# Mutational analysis of a minibinder against the EAF3 MRG domain

The target is the MRG domain of chromatin modification-related protein EAF3 from *Kluyveromyces lactis*.

Target sequence: SHPKIHIKVPISLRSVLVDDWENVTKDRKLVQLPSERPIEHILSQFYADTSNSTSSVVEQAQLSEFLQGIKLYFNLSLGKLLLYRLERIQYAELLKAHSEKQYTEIYGIIHLLRLVTLLPEMMESSNVDDQTAKILVKQCDILLEWIAINIARKNFPVDPYINTSSQYEGVAL

Starting binder sequence: MSERERGRSAIRRLFDKFIEGLESGTFLKKKIGGDLLNLLEALKRALKKSKDPKKREKLIKAIEKVENEIMYRLFAGPAFGKD

The predicted pose of the binder on its target:
């Protein structure tokens, strides 16, 4: 009975997510990891770019809480929500090889986008108050637009998808 | 608490609720929809009961299609406005 919550996902980012789905589920490819531009670096740059244009201490604090929340939730949710079936062996191997790192130091823009596009429905299922929802929607819209601009300007290295071996596929699927 | 601090607390509390939903599985059930999850469960139960190789093959293919749709709804559907 709650009104639907929407974020503005730029068309270019919608295409990224469809290509991602096709690469992993149809072409049996994986994003090459560790990322050349981890989520930690992306969000730090976003904060630097955005906070200097903000005149309000309250807005800066909200931005900081949003980004800290995104990082915390990404680290907790990656294994449960953000991975296709093919990716589960890669995830387990990274957990062993990089036990000292947070997943936001290993994964990049593709997996971040999977999380951000789920946030509206996460807010709906949490029965969030309208004021808090509007704050997060605004932050999501700003983040997604910033990402789309930086991808278009080639300011991020885009991690390639790599083919999996027949052996990997036999264990993963 | 100042209004500034109360605003940060609201965002933090929302992410805490996201974490609670993650841990309880309630978000996944709401996101996917009970009908699709119920269909998957029914297909799995039917597969366990079936001994006919032709029926089993059809059920395996149906399960795969349902699982692929679940994954699509998780990651790709909202970005496309699949509806």
């Amino acid at each position: 009975s709650h009104p639907k919550i929407h974020i503005k996902v730029p068309i270019s980012l919608r295409s990224v997510l469809v290509d991602d789905w096709e690469n992993v589920t149809k072409d049996r490819k994986l994003v090459q990891l560790p990322s050349e531009r981890p989520i930690e670096h992306i969000l730090s740059q976003f904060y630097a770019d955005t906070s200097n244009s903000t005149s309000s201490v309250v807005e800066q604090a909200q931005l900081s809480e949003f980004l800290q929340g995104i990082k915390l939730y990404f680290n907790l949710s990656l294994g449960k929500l953000l991975l296709y079936r093919l990716e589960r062996i890669q995830y387990a191997e990274l957990l062993k090889a990089h036990s000292e790192k947070q997943y936001t130091e290993i994964y990049g823009i593709i997996h971040l986008l999977r999380l951000v596009t789920l946030l509206p429905e996460m807010m709906e299922s949490s029965n969030v108050d309208d004021q808090t929802a509007k704050i997060l929607v605004k932050q999501c819209d700003i983040l997604l637009e910033w990402i789309a601009i930086n991808i278009a300007r080639k300011n991020f290295p885009v991690d390639p998808y790599i083919n999996t071996s027949s052996q990997y596929e036999g264990v993963a699927l | 608490m100042s209004e500034r601090e109360r605003g940060r607390s609201a965002i933090r509390r929302l992410f805490d609720k996201f974490i609670e939903g993650l841990e309880s599985g309630t978000f996944l059930k709401k996101k996917i929809g009970g009908d699709l999850l119920n269909l998957l469960e029914a297909l799995k139960r039917a597969l366990k009961k079936s001994k006919d190789p032709k029926k089993r093959e059809k059920l395996i293919k149906a399960i795969e299609k349902v699982e692929n749709e679940i994954m699509y709804r998780l990651f790709a559907g909202p970005a496309f406005g699949k509806d």

All structures and binding outcomes described here are computed, and none has been measured.

## 1. Ala10Thr/Phe27Thr/Phe75Gly

This variant's predicted affinity falls far below that of the parent sequence, here the starting design. In the parent, binder Phe27 in helix 2 rests on target Glu121 and Met122, and binder Phe75 in helix 4 on target Leu82, Tyr84 and Arg114, while binder Ala10 is peripheral. The variant cannot be placed reliably, plausibly because both rings are gone, and is discarded.

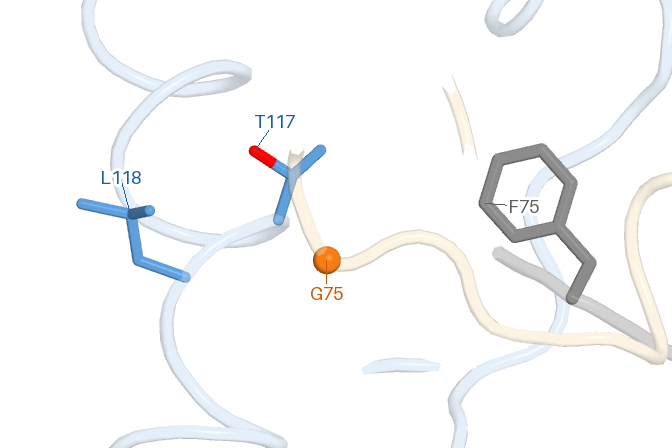
Phe75Gly near target Thr117 and Leu118, with the parent overlaid on the new pose (old side chain gray, new orange, target blue). In every panel, a dashed line is a polar contact in that particular model; a bond that most other predictions lack is treated as absent in the text.

## 2. Phe15Thr/Leu22Trp/Ala79Trp

This variant is predicted to bind less tightly than the parent sequence, which is retained. In binder helix 1, Phe15 lies among target Phe66, Gly69, Ile70, Tyr73 and Leu136, whereas threonine meets only target Tyr73 and Leu76. The pose shifts, taking binder Trp22 toward target Leu118 and Glu121. Broader packing by binder Trp79 apparently cannot offset this disturbance.

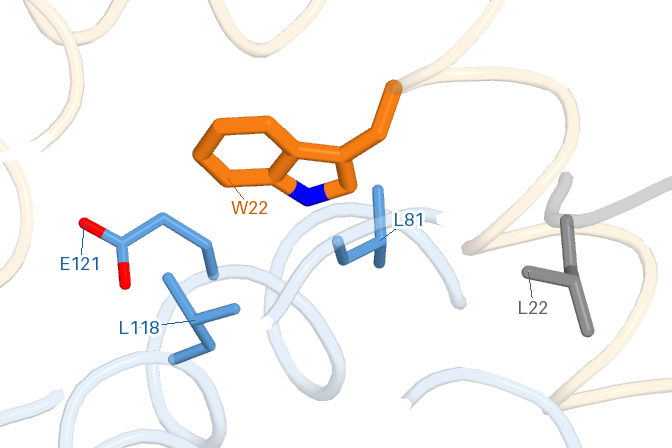
Leu22Trp with target Leu81, Leu118 and Glu121, the parent overlaid on the new pose.

## 3. Arg12Gln/Ala76Ile/Asp83Asn

Following these mutations, the binder is expected to bind more tightly, and it becomes the parent sequence. Binder Ala76 in helix 4 reaches only target Trp21, whereas isoleucine also covers target Leu17 and Val18. Filling this hydrophobic patch may outweigh the loss of salt bridges from binder Arg8 and Arg12 to target Glu65, although no mutation is tested alone. Binder residue 83 makes no lasting contact.

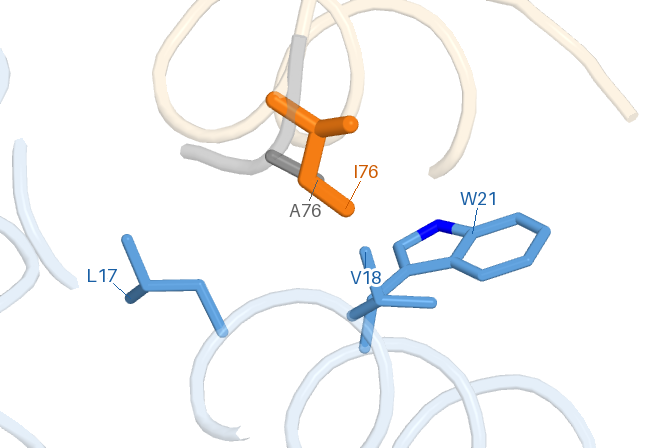
Ala76Ile with target Leu17, Val18 and Trp21.

## 4. Leu22Val/Lys55Glu/Met71His/Phe80Leu

Benchmarked against the parent sequence, this variant ranks lower for predicted binding and is dropped. Shortening binder Leu22 forfeits target Leu76 and Leu81, and replacing binder Phe80 forfeits target Arg14. Binder His71 hydrogen-bonds to the backbone of target Leu83, a residue that methionine packs against, while binder residue 55 stays off the interface. Reduced nonpolar packing is a likely shared cause.

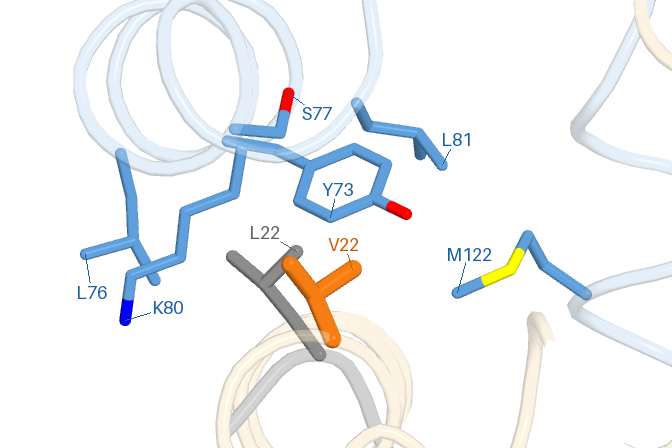
Leu22Val with target Tyr73, Leu76, Ser77, Lys80 and Leu81.

## 5. Asp35Pro/Glu41Asp/Glu57Lys/Ile60Lys

The variant's computed affinity increases slightly, and all four mutations are carried forward. These positions in binder helices 3 and 4 make no persistent target contact, except that the new Lys60 grazes target Leu173. The contacts do not explain the gain.

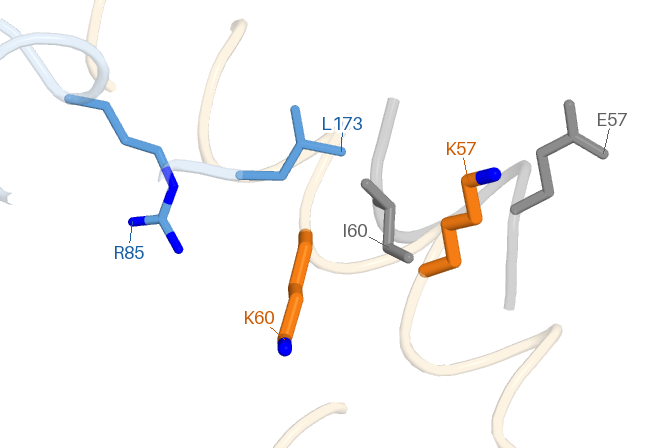
Ile60Lys and Glu57Lys with target Arg85 and Leu173.

## 6. Leu14Gly/Phe18Met/Lys60Ile/Ala79Ile

This variant is modelled to bind about as tightly as the parent sequence, which stays. Glycine at binder position 14 gives up most of leucine's packing against target Met123, Val128, Thr132 and Leu136. Binder Met18 keeps part of the ring's footprint, on target Tyr73, Met122 and Met123. Binder Ile79, in a loop, gains packing against target Arg14, Leu17 and Thr117, which may compensate.

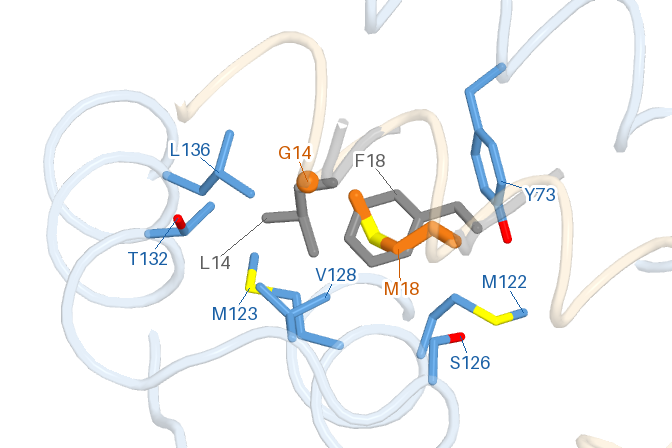
Phe18Met and Leu14Gly with target Tyr73, Met122, Met123, Val128 and Leu136.

## 7. Ile11Leu/Glu64Trp/Asn68Gln/Phe75Ile

With these mutations, the binder is expected to bind less tightly, and none is kept. Binder Trp64 cannot form glutamate's salt bridge to target Arg28, and binder Ile75 loses the ring's contacts with target Leu82 and Leu118. Binder residues 11 and 68 keep their partners, so the other two mutations are the likelier causes.

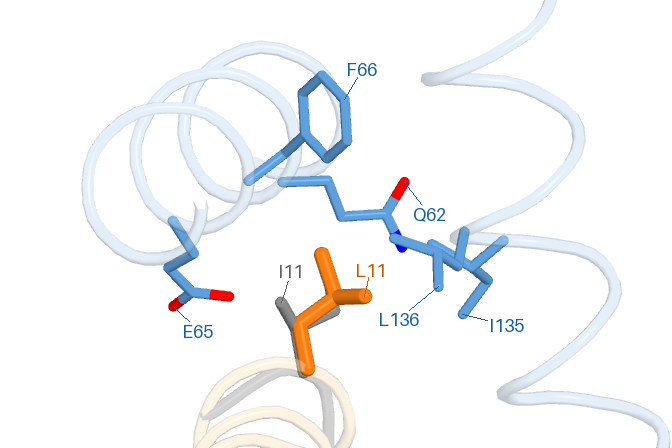
Ile11Leu with target Gln62, Glu65, Phe66, Ile135 and Leu136.

## 8. Ile11Leu/Ile19Asp/Phe80Gln

Against the parent sequence, this variant ranks slightly higher for predicted binding and replaces it. Binder residue 19 in helix 1 exchanges packing against target Leu72, Tyr73 and Leu76 for a salt bridge to target Lys80. The pose shifts, with binder Leu11 settling on target Gly69 and binder Gln80 leaving the interface. Binder Lys30 now pairs with target Glu124, and binder Leu74 meets target Leu81. These gains may narrowly outweigh the lost packing.

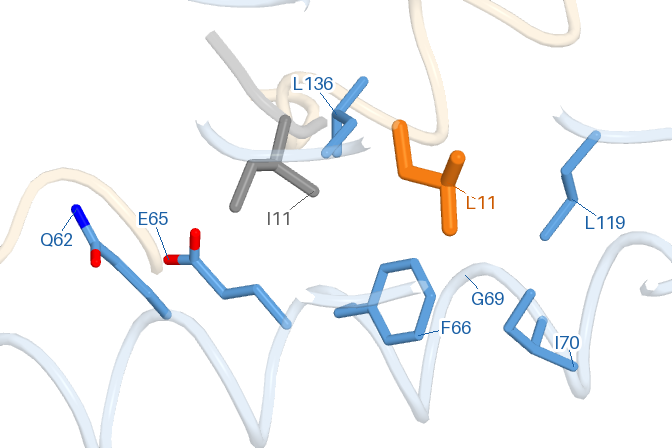
Ile11Leu with target Gln62, Glu65, Gly69 and Leu136.

## 9. Leu14Gly/Phe18Met/Lys31Leu

This variant's predicted affinity decreases sharply, and it is rejected. Binder Lys31 in helix 2 forms a salt bridge with target Glu121, which leucine cannot replace. The pose changes, and binder Lys30 also loses target Glu124. The other two mutations are tolerated in variant 6, which casts suspicion on Lys31Leu, but the different backgrounds prevent firm attribution.

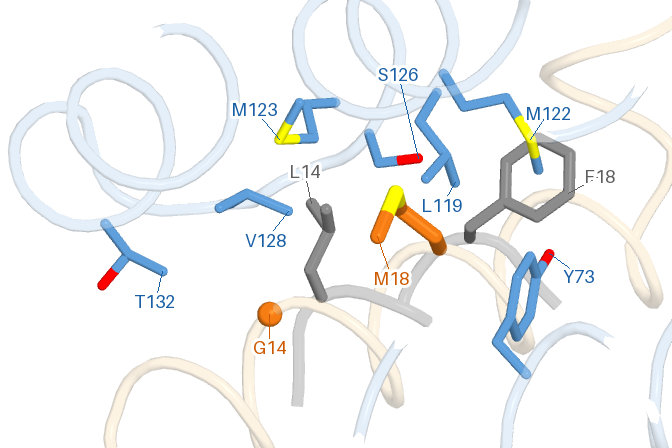
Phe18Met and Leu14Gly with target Leu119, Met122, Met123, Val128 and Thr132.

## 10. Leu11Ile/Leu22Val/Lys65Ala

This variant is predicted to bind about as well as the parent sequence and is not adopted. In a shifted pose, binder residue 11 moves from target Gly69 to Glu65, and binder residue 22 from target Lys80 to Leu81. Binder residue 65 remains out of contact. The conservative replacements appear to trade comparable interactions.

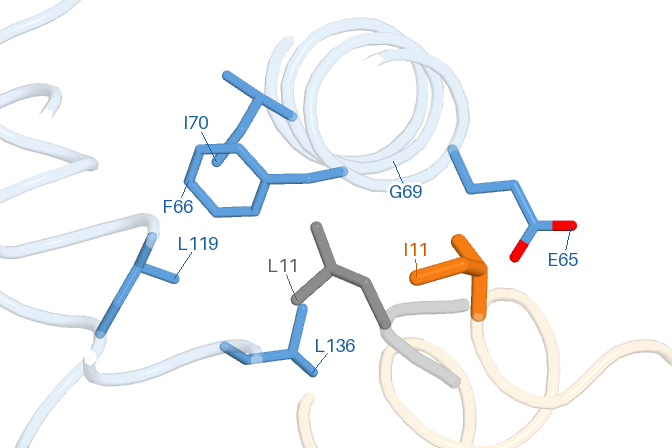
Leu11Ile with target Glu65, Phe66 and Gly69.

## 11. Phe18Leu/Lys31Tyr/Phe75Gly

Following these mutations, the binder is expected to bind far less tightly, so the parent sequence stands. They remove the ring of binder Phe18 from target Leu81 and Met122, the charge facing target Glu121, and the ring lying against target Leu82, Tyr84, Arg114 and Leu118. No dependable pose emerges, and the individual costs cannot be separated.

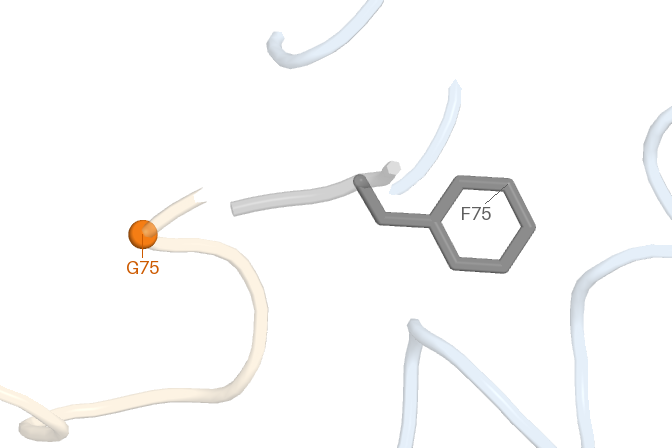
Phe75Gly with the parent overlaid on the new pose and no target residue near enough to draw.

## 12. Ala10Ser/Leu14Gly/Lys82Asn/Asn83Asp

Compared with the parent sequence, this variant ranks about equally for modelled binding and is set aside. Binder Leu14 packs only against target Ser126 in the parent, and after a pose shift glycine brushes target Val128 and Thr132. Binder Ser10 skims target Thr132, and the binder's two terminal residues stay free. The leucine side chain therefore seems dispensable.

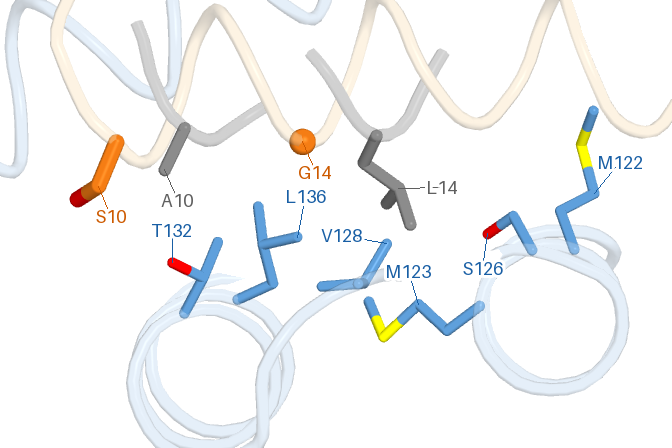
Leu14Gly and Ala10Ser with target Ser126, Val128 and Thr132.

## 13. Arg4Tyr/Lys17Tyr/Tyr72Thr

The variant's computed affinity drops steeply, and it is discarded. In the parent, binder Tyr72 in helix 4 lies against target Trp21 and binder Lys17 against target Ser126, while binder Arg4 has no stable partner. Lost aromatic packing or added bulk at position 17 could be responsible, but the new pose is too uncertain to tell.

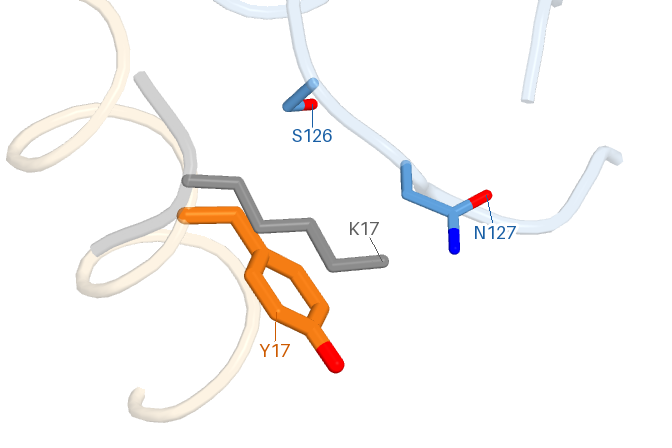
Lys17Tyr with target Ser126 and Asn127.

## 14. Arg4Lys/Leu11Ile/Asp19Ile

This variant is predicted to bind about as tightly as the parent sequence, which is kept. As the pose shifts, binder Ile11 returns to target Gln62, Glu65 and Ile135, and binder Ile19 to target Leu72, Tyr73 and Leu76. The salt bridges to target Lys80 and Glu124 disappear, and binder residue 4 remains free. The hydrophobic and charged arrangements seem nearly equivalent.

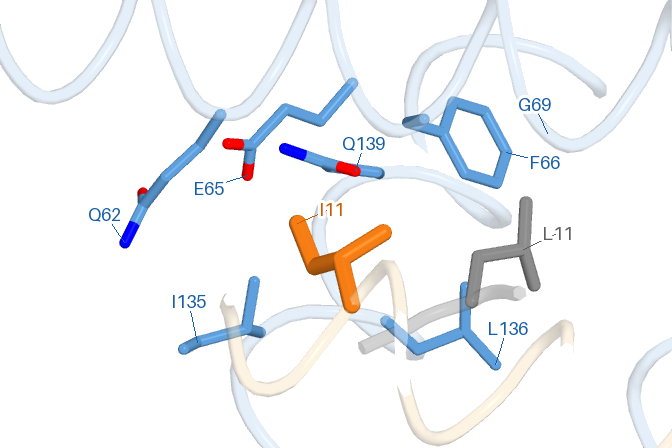
Leu11Ile with target Gln62, Glu65, Gly69 and Ile135.

## 15. Leu22Asp/Phe75Ile/Ile76Phe

After these mutations, the binder is expected to bind much more weakly, and none is retained. Aspartate replaces a leucine that rests on target Lys80, binder position 75 loses its ring, and a larger side chain replaces the isoleucine fitted against target Leu17, Val18 and Trp21. No reliable pose is found. Exchanging the neighbouring helix 4 residues preserves their overall hydrophobicity, so shape may matter, though the new charge could also be responsible.

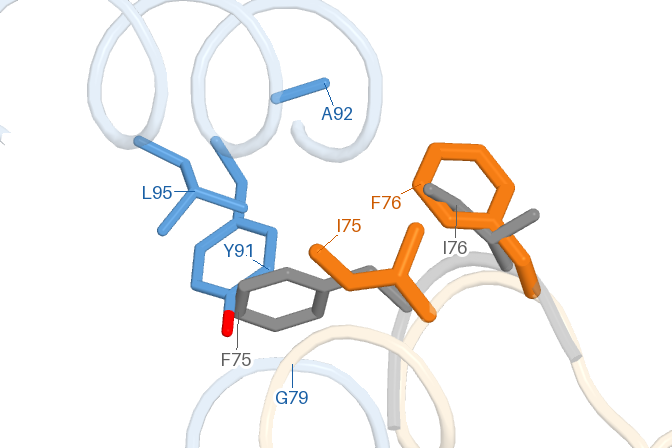
Phe75Ile and Ile76Phe with target Gly79, Tyr91, Ala92 and Leu95, the parent overlaid on the new pose.

## 16. Arg4Lys/Leu11Ile/Leu14Ala/Lys82Leu

Benchmarked against the parent sequence, this variant ranks about level for predicted binding and is not adopted. Binder Ile11 meets target Gln62, Glu65 and Leu136, binder Ala14 meets target Val128, and both mutated loop residues stay unengaged. Binder Lys31 loses its salt bridge to target Glu121, perhaps offset by new packing of binder Phe15 against target Gly69 and Ile70.

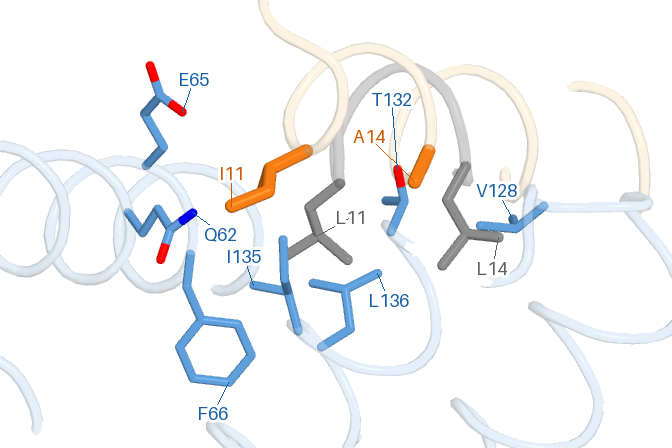
Leu11Ile and Leu14Ala with target Gln62, Glu65, Val128 and Leu136.

## 17. Leu14Gly/Asn68Asp/Tyr72Lys

This variant's modelled affinity decreases, leaving the parent sequence in place. Binder Asp68 still touches target Thr25 but lacks the parent's backbone hydrogen bond with target Trp21. Binder Lys72 still meets that tryptophan, though a flexible chain probably replaces a ring poorly. Since Leu14Gly is tolerated in variant 12, the helix 4 mutations are the likelier causes.

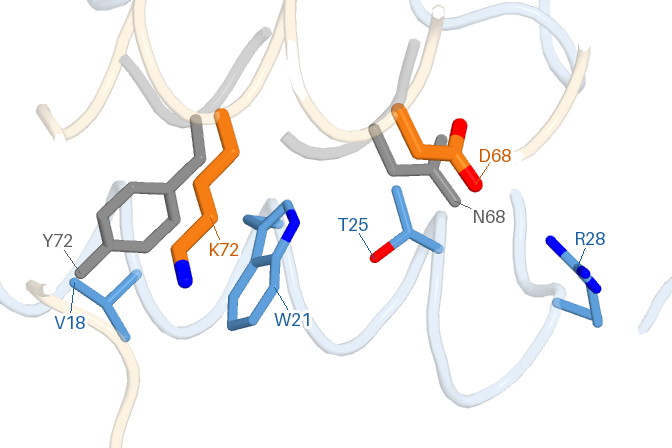
Asn68Asp and Tyr72Lys with target Val18, Trp21, Thr25 and Arg28.

## Final design and target preferences

The best design is variant 8, which also inherits the mutations of variants 3 and 5. Its predicted binding is far better than that of the starting design, and its interface is modelled with confidence.

Final binder sequence: MSERERGRSALQRLFDKFDEGLESGTFLKKKIGGPLLNLLDALKRALKKSKDPKKRKKLKKAIEKVENEIMYRLFIGPAQGKN

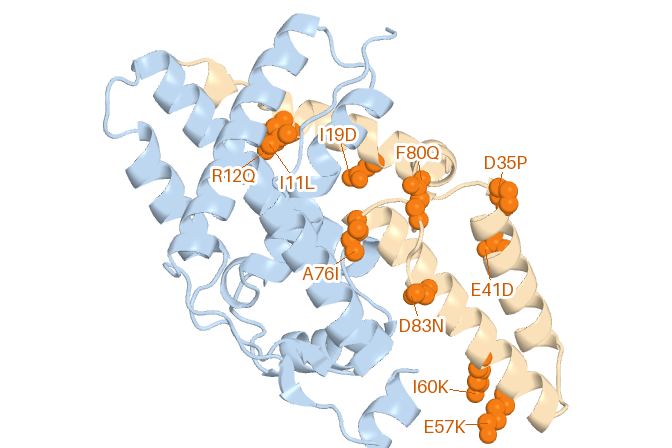
The final complex, with the target pale blue, the binder pale orange and side chains that differ from the start as orange spheres.

Because mutations always occur in groups, positional preferences are inferences. The predictions most clearly favor a helix 4 face with an aromatic residue at binder position 72 against target Trp21, phenylalanine at 75 against target Leu82, Tyr84, Arg114 and Leu118, and isoleucine at 76 against target Leu17, Val18 and Trp21.

They also favor keeping binder Phe15, Phe18 and Phe27 over the surface around target Tyr73, Glu121 and Met122, with an aliphatic residue at binder position 22. Complementary charges accompany this packing: binder Lys30, Lys31, Glu64 and Glu67 pair with target Glu124, Glu121, Arg28 and Arg85, respectively, although either lysine's bridge can be lost when other contacts form. Binder position 11 accepts leucine or isoleucine, 19 accepts aspartate or isoleucine, and 14 can be small.

The changes to avoid are those seen only in variants with weaker predicted binding, chiefly removing the binder's rings at 15, 27, 72 or 75, neutralizing position 31 or 64, and placing tryptophan or aspartate at 22.